A nanobody against a DUF2314 protein from Thioclava pacifica

The surface covered by this nanobody ran across several strands and loops of its target and on to a helical region, mixing acidic side chains with nonpolar ones. The target was a DUF2314 domain-containing protein from Thioclava pacifica, and the sequence used may represent one domain of it. Every structure and binding outcome described here came from a predictive model, and none was measured.

The target sequence: MAAARESYSTAFLGAIRAREGEDFLLKAGIDTPGNGREHIWTAPVSISSTEITAELVNEAVYFEGHVGDEITFSPDQISDWSYRRDGKLHGNYTTRVMLPEIPQDQAARLRAILAPLP

The starting nanobody: QVQLVESGGRLVQTGGSLRLSCAASGDTKRILEMGWFRQAPGKEREFVAAIRRKGDRTYYADSVAGRFTISRDNAKNTVALQMNSLKPEDTAIYYCAARIANPLGVFTDYWGQGTQVTVSS

Backbone model:
């Protein structure tokens, strides 16, 4: 999501630098066999201007990757980001797109805790 | 669908030691992190310690750093909390917790029933 990449530097990194928020996650597009790409959530370990090291928080479907495995990717592979502050989720651009595809009660609970996009 | 069972809570004297254990069952390979929280009478539940699935990252609340040690046995899906130099302020119900992220990037936490630790003067 281009919108998530555009706000990453100001909103996500801004919250980290300000030491505001918790549960920081990045969704990365990872190239897979057959010219595919899988987008998967990760918990960042270290972040630089050129490289991110993070732990997978979900099992990969199209590549060999398990919860807790470390991977590296560049910031231009970021497709979404998320953090929690004051009980609200910030970011979660792709999550919002998926809301119509999930059960109504789950979608309603998520809408209640999603903060306005920056 | 994760179940957590704590054990090891009891009465100990100030300066004593105690080891808590927590066994996880069910969807355990999806657990990112396990840890301990505690709740003293009249207080909010507070973070104590956590350990990542790989066992190479641990986190401690300032109030227990240097006195408590968390460890994990991945083969048995258990975590332990070694508590040394116990103080009356450590008196609380201790809860085991496990954290899973869903594919929507939202964490779900699972909790045990708790085990009572009482530290007498």
């Amino acid at each position: 999501m281009a919108a998530a990449r555009e706000s990453y530097s100001t909103a996500f990194l801004g919250a980290i630098r300000a030491r505001e928020g918790e549960d920081f996650l990045l969704k990365a597009g990872i190239d897979t066999p057959g010219n595919g790409r899988e987008h998967i959530w990760t918990a960042p370990v270290s972040i630089s201007s050129t490289e991110i090291t993070a732990e997978l928080v979900n099992e990969a479907v199209y590549f060999e990757g398990h919860v807790g495995d470390e991977i590296t990717f560049s910031p231009d592979q970021i497709s979404d980001w998320s953090y929690r502050r004051d009980g609200k989720l910030h970011g979660n651009y792709t999550t919002r797109v998926m809301l119509p595809e999930i059960p109504q009660d789950q979608a309603a609970r998520l809408r209640a805790i999603l903060a306005p996009l920056p | 669908q994760v179940q957590l069972v704590e054990s090891g809570g009891r009465l100990v004297q100030t300066g004593g030691s105690l080891r808590l254990s927590c066994a996880a069952s069910g969807d355990t390979k999806r657990i990112l992190e396990m840890g301990w929280f505690r709740q003293a009478p009249g207080k909010e539940r507070e973070f104590v310690a956590a350990i990542r699935r790989k066992g190479d990252r641990t986190y401690y609340a300032d109030s227990v750093a240097g006195r408590f040690t968390i460890s994990r046995d991945n083969a048995k899906n258990t975590v332990a909390l070694q508590m040394n130099s116990l103080k009356p302020e450590d008196t609380a119900i201790y809860y085991c917790a496990a954290r899973i992220a869903n594919p929507l990037g939202v964490f779900t936490d699972y909790w045990g029933q708790g085990t009572q630790v009482t530290v007498s003067s």

Residues were numbered sequentially along each chain, without an antibody numbering scheme. At the start, all three binding loops reached the target. CDR1 supplied Leu32, CDR2 brought a cluster of basic side chains, and CDR3 combined backbone hydrogen bonds, nonpolar contacts and a salt bridge. Each candidate was built on the best design so far, the current lead, and compared with it.

The first candidate carried Arg99Leu in CDR3, and predicted affinity decreased sharply. The arginine had formed a salt bridge with the target's Asp23. With leucine there, the nanobody could not be placed reliably on the target. Leucine offers a carboxylate neither charge nor hydrogen bonds, so the lost pairing was a likely cause. The starting design stayed in place.

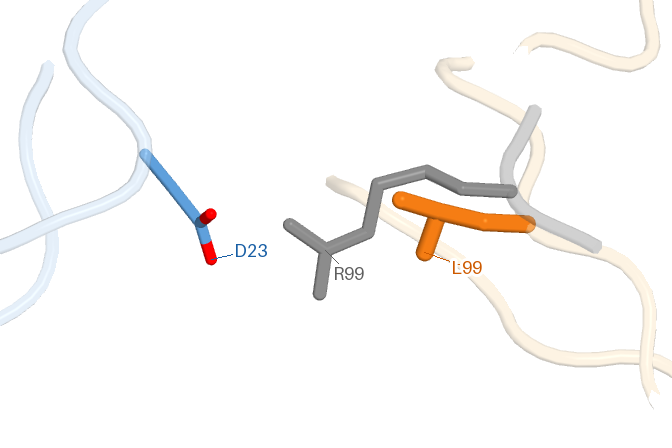
Arg99Leu beside the target's Asp23, with the old side chain in gray, the new one in orange and the target in blue. Here and below, any dashes link polar atoms that lie close in one sampled model; a bond that most other predictions lack is treated as absent in the text.

Ala101Ser, further along CDR3, was expected to give a weaker binder. Alanine had rested against the target's Val57 and made a backbone hydrogen bond to Asn58. Serine kept both contacts and added hydrogen bonds to Asn58 and the backbone of Val57, so the contacts alone did not explain the decline. Perhaps the new bonds failed to repay the cost of taking a hydroxyl out of water.

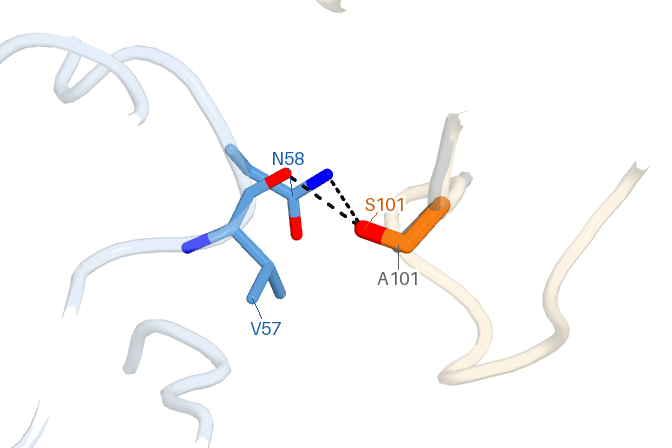
Ala101Ser with target residues Val57 and Asn58.

Next came Gly105Asp/Val106Ile, also in CDR3, and a large decrease in predicted affinity. The glycine had lightly brushed the target's Leu25, Trp41, Ser82 and Asn92, while the valine had grazed Arg84, Leu89 and Leu110. No dependable arrangement of the complex emerged afterward. Added bulk or charge may have disturbed the loop, but this candidate could not separate the two changes.

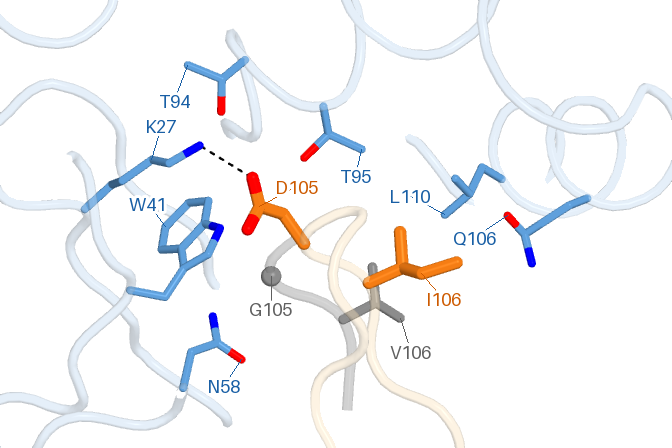
Gly105Asp/Val106Ile among target residues including Lys27, Trp41, Thr95 and Leu110.

In CDR1, Leu32Asn left predicted affinity about the same. Leucine had lain against the target's Val57 and Val67. Asparagine stayed against Val57 and hydrogen bonded to its backbone, but gave up Val67, and the binder's Arg57 lost its salt bridge to the target's Glu70. The new bond may have roughly offset those losses. The change was not kept.

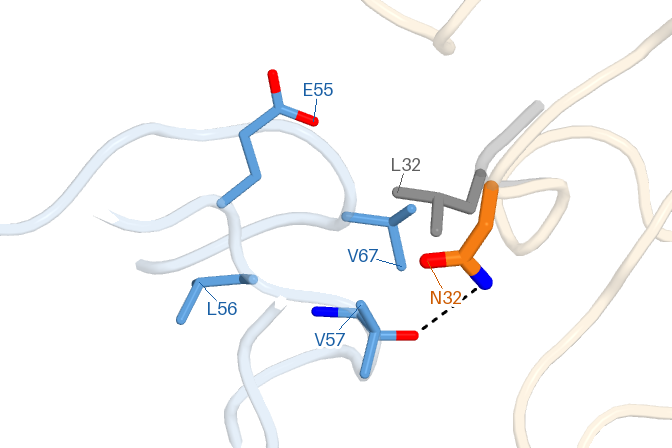
Leu32Asn with the target's Glu55, Leu56, Val57 and Val67.

With Arg30Leu/Asp109Thr, predicted affinity increased. In CDR1, Arg30 had only skimmed the target's Val67, and leucine made similarly faint contact with Glu59 and Val67. Position 109 in CDR3 had no lasting contact with the target before or after. The interface therefore offered little explanation, and neither change could be credited alone. Both were carried forward in what became the current lead.

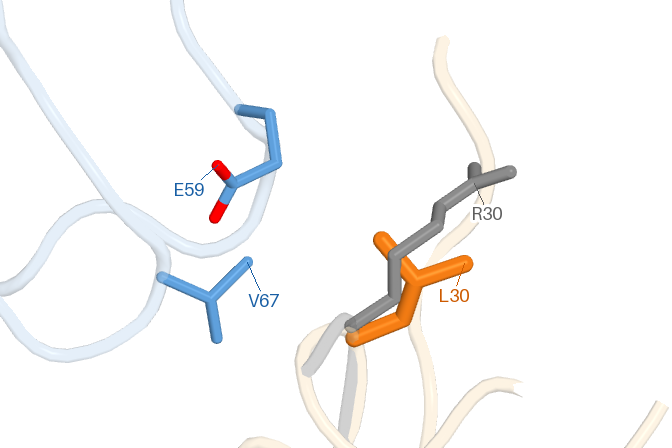
Arg30Leu near target residues Glu59 and Val67.

Gly105Ser in CDR3 was expected to make a far weaker binder. Glycine had sat just within reach of the target's Leu25, Trp41, Ser82 and Asn92, and with serine the model found no convincing way to seat the nanobody. Because serine is small and neutral, this suggested either very little room or a backbone shape that only glycine adopts comfortably.

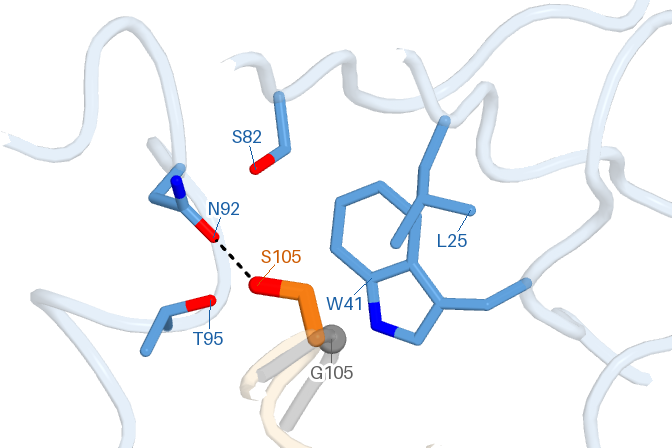
Gly105Ser with the target's Leu25, Trp41, Ser82 and Asn92.

At the same position, Gly105Trp decreased predicted affinity steeply. A large aromatic ring might in principle have built on glycine's faint contacts with the target's Leu25 and Trp41, but the binding geometry again became uncertain. Small and large replacements had now fared alike, which supported the inference that this spot needed to be free of a side chain. The current lead kept its glycine.

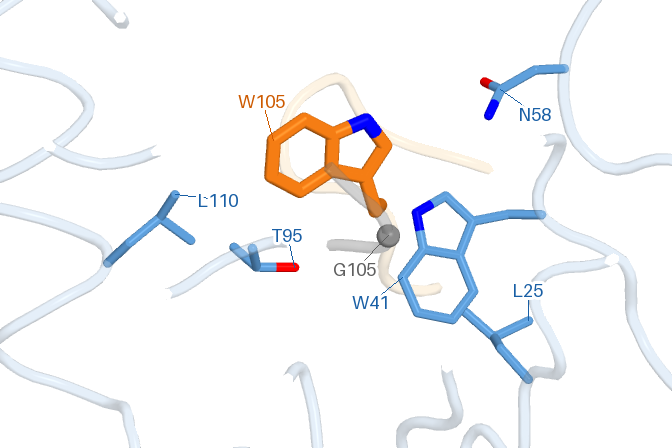
Gly105Trp among target residues including Leu25, Trp41 and Thr95.

Over in CDR2, Arg52Asn produced a candidate expected to bind more weakly. The arginine's salt bridge with the target's Glu55 became a neutral hydrogen bond, and the binder's Asp56 now lay close to that same negative charge. The binder's Lys54 also lost its contact with the target's Gly68 and its salt bridge to Asp69, although neighboring Arg53 settled against the target's Val67 and Gly68. Poorer charge matching on this acidic patch plausibly explained the result in this design, and the arginine stayed.

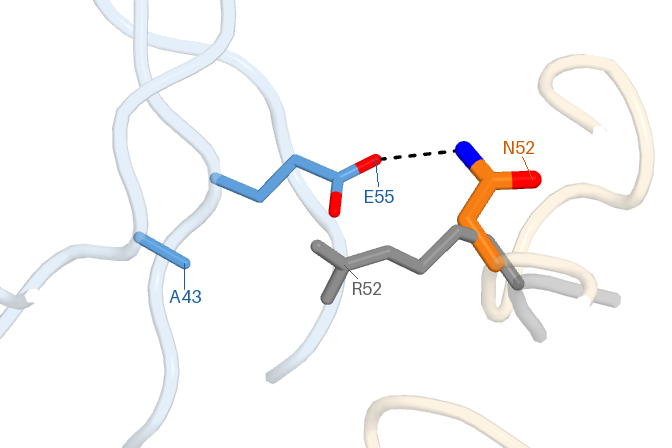
Arg52Asn with target residues Ala43 and Glu55.

Leu104Val shortened a CDR3 side chain, and predicted affinity decreased. Leucine had made a backbone hydrogen bond to the target's Thr95 and leaned on Met98, both in the helical region. Valine preserved these and also pressed against Thr95, so no lost contact accounted for the outcome. Its shorter reach, or its branching close to the backbone, may have suited the site less well.

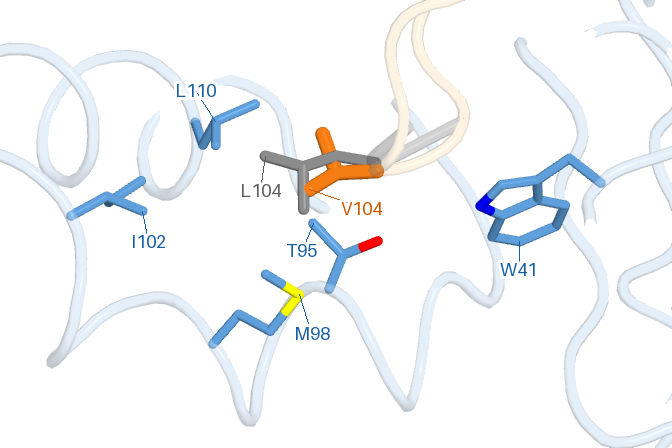
Leu104Val with target residues including Thr95, Met98, Ile102 and Leu110.

Lys29Arg in CDR1 made no appreciable difference to predicted affinity. Both side chains only grazed the target's Glu59 and Val67. Exchanging one positive residue for another at the rim of the interface apparently mattered little, and the current lead was unchanged.

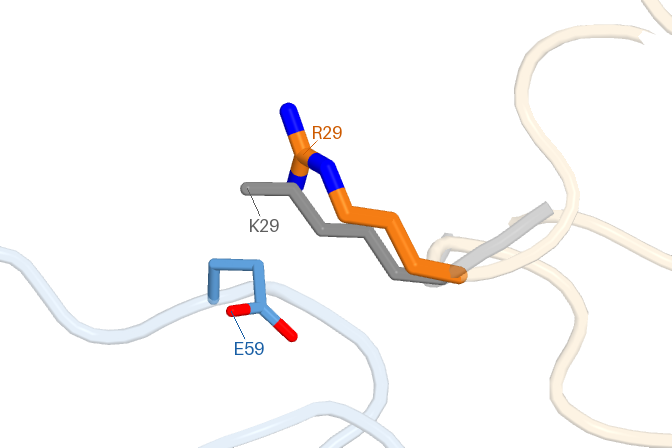
Lys29Arg beside the target's Glu59.

The candidate with Leu104Phe in CDR3 was expected to be a stronger binder. Where leucine had leaned on the target's Met98, phenylalanine lay against Thr95, Ile102 and Leu110, and the backbone hydrogen bond moved from Thr95 to Asn92. Elsewhere, the binder's Arg53 gained contact with the target's Val67, while the binder's Arg99 came near the like-charged target Arg84. The broad ring probably covered this nonpolar patch well enough to outweigh any repulsion. This became the current lead.

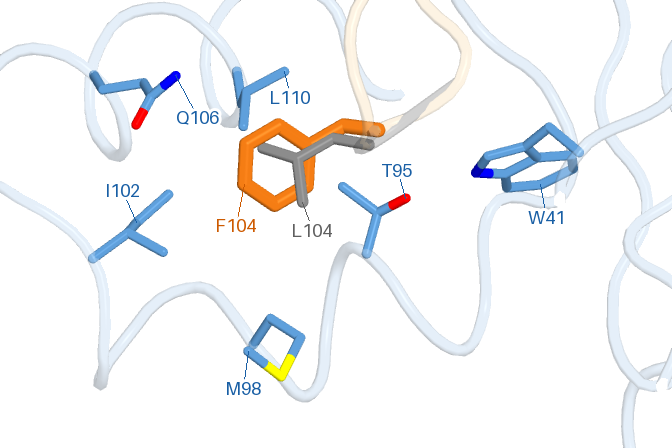
Leu104Phe with target residues including Thr95, Met98, Ile102 and Leu110.

Leu30Met/Phe104Ala followed, and predicted affinity went down. In CDR1, methionine made firmer contact with the target's Glu59 than leucine had. In CDR3, alanine lost the ring's contacts and the backbone hydrogen bond, leaving only glancing approaches to the target's Trp41, Asn92 and Thr95. Uncovering the nonpolar patch seemed the likelier cause, though the two changes were not tested separately. Neither was kept.

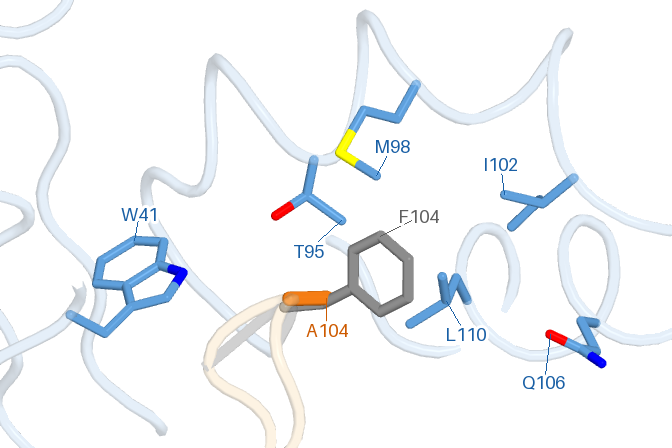
Phe104Ala with target residues including Trp41, Thr95, Ile102 and Leu110.

After Lys54His in CDR2, predicted affinity held about level. Lysine had rested on the target's Gly68 and formed a salt bridge with Asp69. Histidine stayed against Gly68 and hydrogen bonded to both its backbone and Asp69, while the binder's Phe107 picked up the target's Val57. Hydrogen bonds seemed able to stand in for the charge pair here, but with no clear gain the lysine was retained.

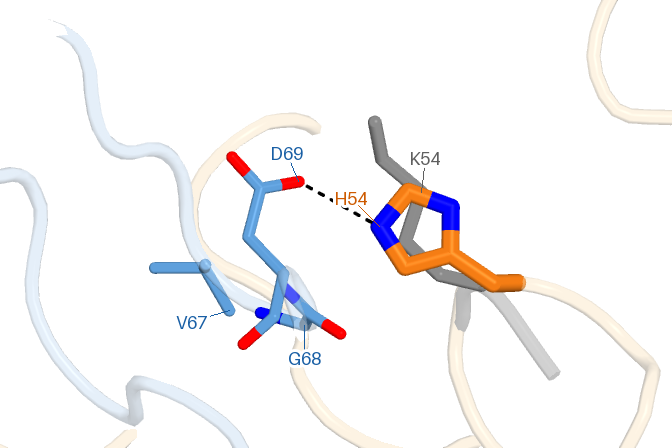
Lys54His with the target's Val67, Gly68 and Asp69.

Leu32Phe put an aromatic ring into CDR1, and predicted affinity increased. Leucine had reached the target's Val57 and Val67. Phenylalanine held on to both and extended to Ala43, Glu55 and Leu56, and the binder's Phe107 also gained contact with Val57. Asparagine, similar in size to leucine, had made little difference here, so the benefit probably came from filling more of this largely nonpolar surface. The candidate took over as the current lead.

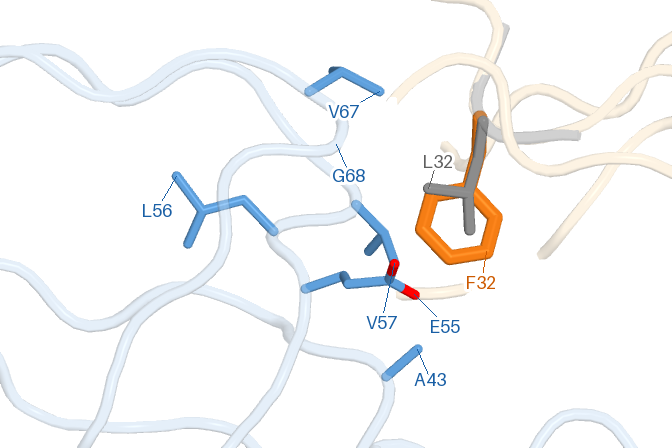
Leu32Phe among target residues including Ala43, Glu55, Leu56, Val57 and Val67.

Lys29Arg/Arg52Asn, spanning CDR1 and CDR2, was expected to bind about as well as the current lead. Position 29 remained on the fringe near the target's Glu59 and Val67, and position 52 traded its salt bridge with Glu55 for a hydrogen bond. The binder's Arg53 replaced Lys54 against the target's Gly68. Lys54 also lost its salt bridge to the target's Asp69, and Phe104 its backbone hydrogen bond to the target's Asn92. The contacts did not show why these losses were tolerated, and the pair was set aside.

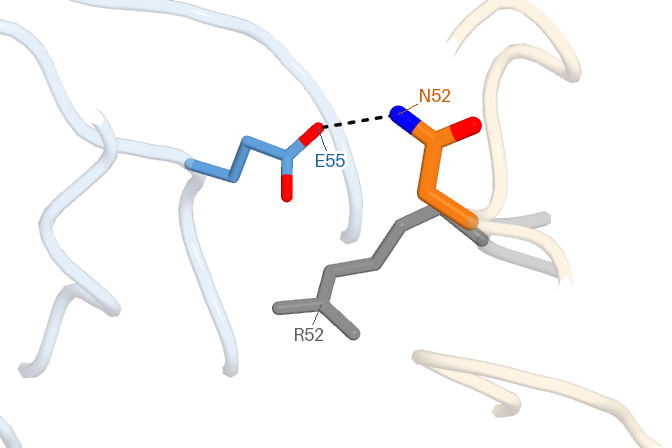
Arg52Asn, from the paired candidate, beside the target's Glu55.

Arg52Asn was then tried alone, and predicted affinity was essentially unchanged. Again asparagine hydrogen bonded to the target's Glu55, the binder's Arg53 met the target's Gly68, and Lys54 let go of Gly68 and Asp69. The same change had lowered predicted affinity in an earlier design. This time no new close approach appeared between the binder's Asp56 and the target's Glu55, and the phenylalanines acquired since may have made the salt bridges less important. The current lead kept Arg52.

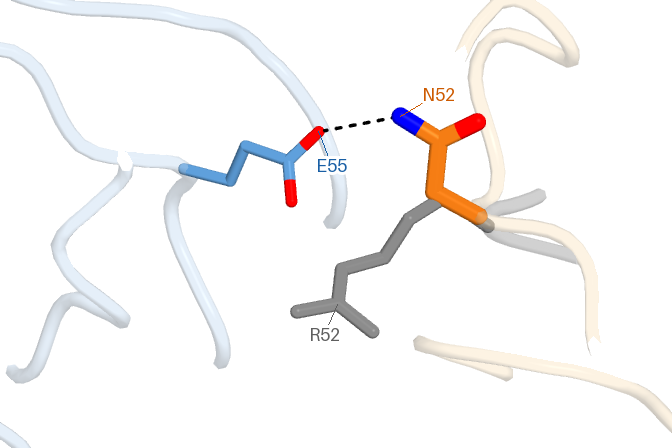
Arg52Asn, as a single change, beside the target's Glu55.

With Lys29Arg/Pro103Val, predicted affinity stayed roughly where it was. Arginine in CDR1 kept the same faint contacts with the target's Glu59 and Val67. In CDR3, valine preserved the backbone hydrogen bond that proline had made to the target's Trp41. A contact made through the main chain can survive a new side chain, which may explain the tolerance. Neither change was adopted.

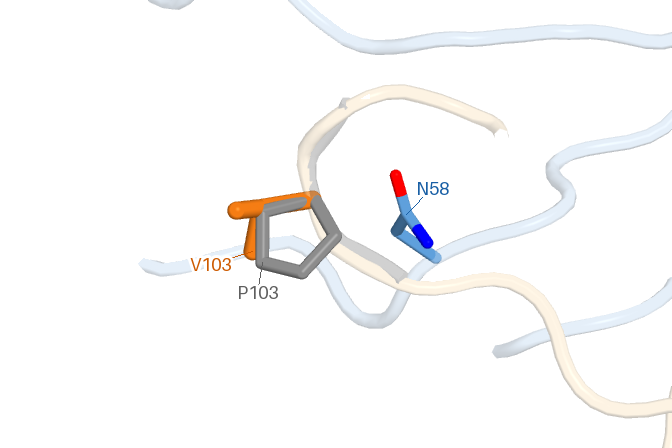
Pro103Val near the target's Asn58.

Phe107Tyr added a hydroxyl to a CDR3 ring, and the result was expected to be a weaker binder. Phenylalanine had nestled against the target's Asp23, Leu25 and Val57. Tyrosine kept the first two but lost Val57, although the binder's Phe104 gained a backbone hydrogen bond to the target's Thr95. The hydroxyl may have shifted the ring or been costly to bury, and the change was dropped.

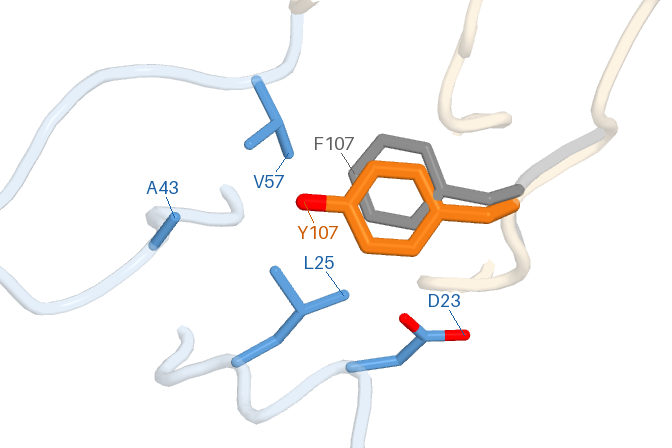
Phe107Tyr with the target's Asp23, Leu25, Ala43 and Val57.

The best design overall was therefore the one that emerged with Leu32Phe, carrying Arg30Leu/Leu32Phe/Leu104Phe/Asp109Thr. It was expected to be a far stronger binder than the starting nanobody, and its interface was predicted with confidence.

The final sequence: QVQLVESGGRLVQTGGSLRLSCAASGDTKLIFEMGWFRQAPGKEREFVAAIRRKGDRTYYADSVAGRFTISRDNAKNTVALQMNSLKPEDTAIYYCAARIANPFGVFTTYWGQGTQVTVSS

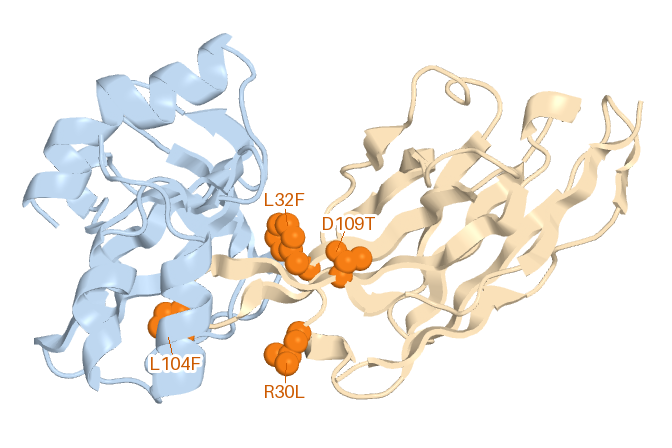
The whole final complex, with the target in pale blue, the binder in pale orange and the side chains that differ from the start as orange spheres.

Taken together, the predictions favored a binder with phenylalanine on two largely nonpolar patches: at position 32, against the target's Ala43, Leu56, Val57 and Val67, and at position 104, against its Thr95, Ile102 and Leu110. In the rest of CDR3, they favored Arg99 opposite the target's Asp23, a small nonpolar Ala101, glycine at 105 and phenylalanine at 107, with the loop's backbone hydrogen bonded to the target's Trp41, Asn58 and Asn92. The binder's Leu30 and Thr109 were favored as a pair, for reasons the contacts left open.

Across from the target's acidic Glu55, Asp69 and Glu70, the best design placed Arg52, Lys54 and Arg57. Hydrogen-bonding side chains served about as well at 54 and, in the final design, at 52, while positions 29 and 103 tolerated the replacements tried. The predictions argued most strongly against giving position 105 a side chain or trading Arg99 for a nonpolar residue. They also disfavored a smaller side chain at 104 and an added hydroxyl at 101 or 107, even when the modelled complex gained hydrogen bonds.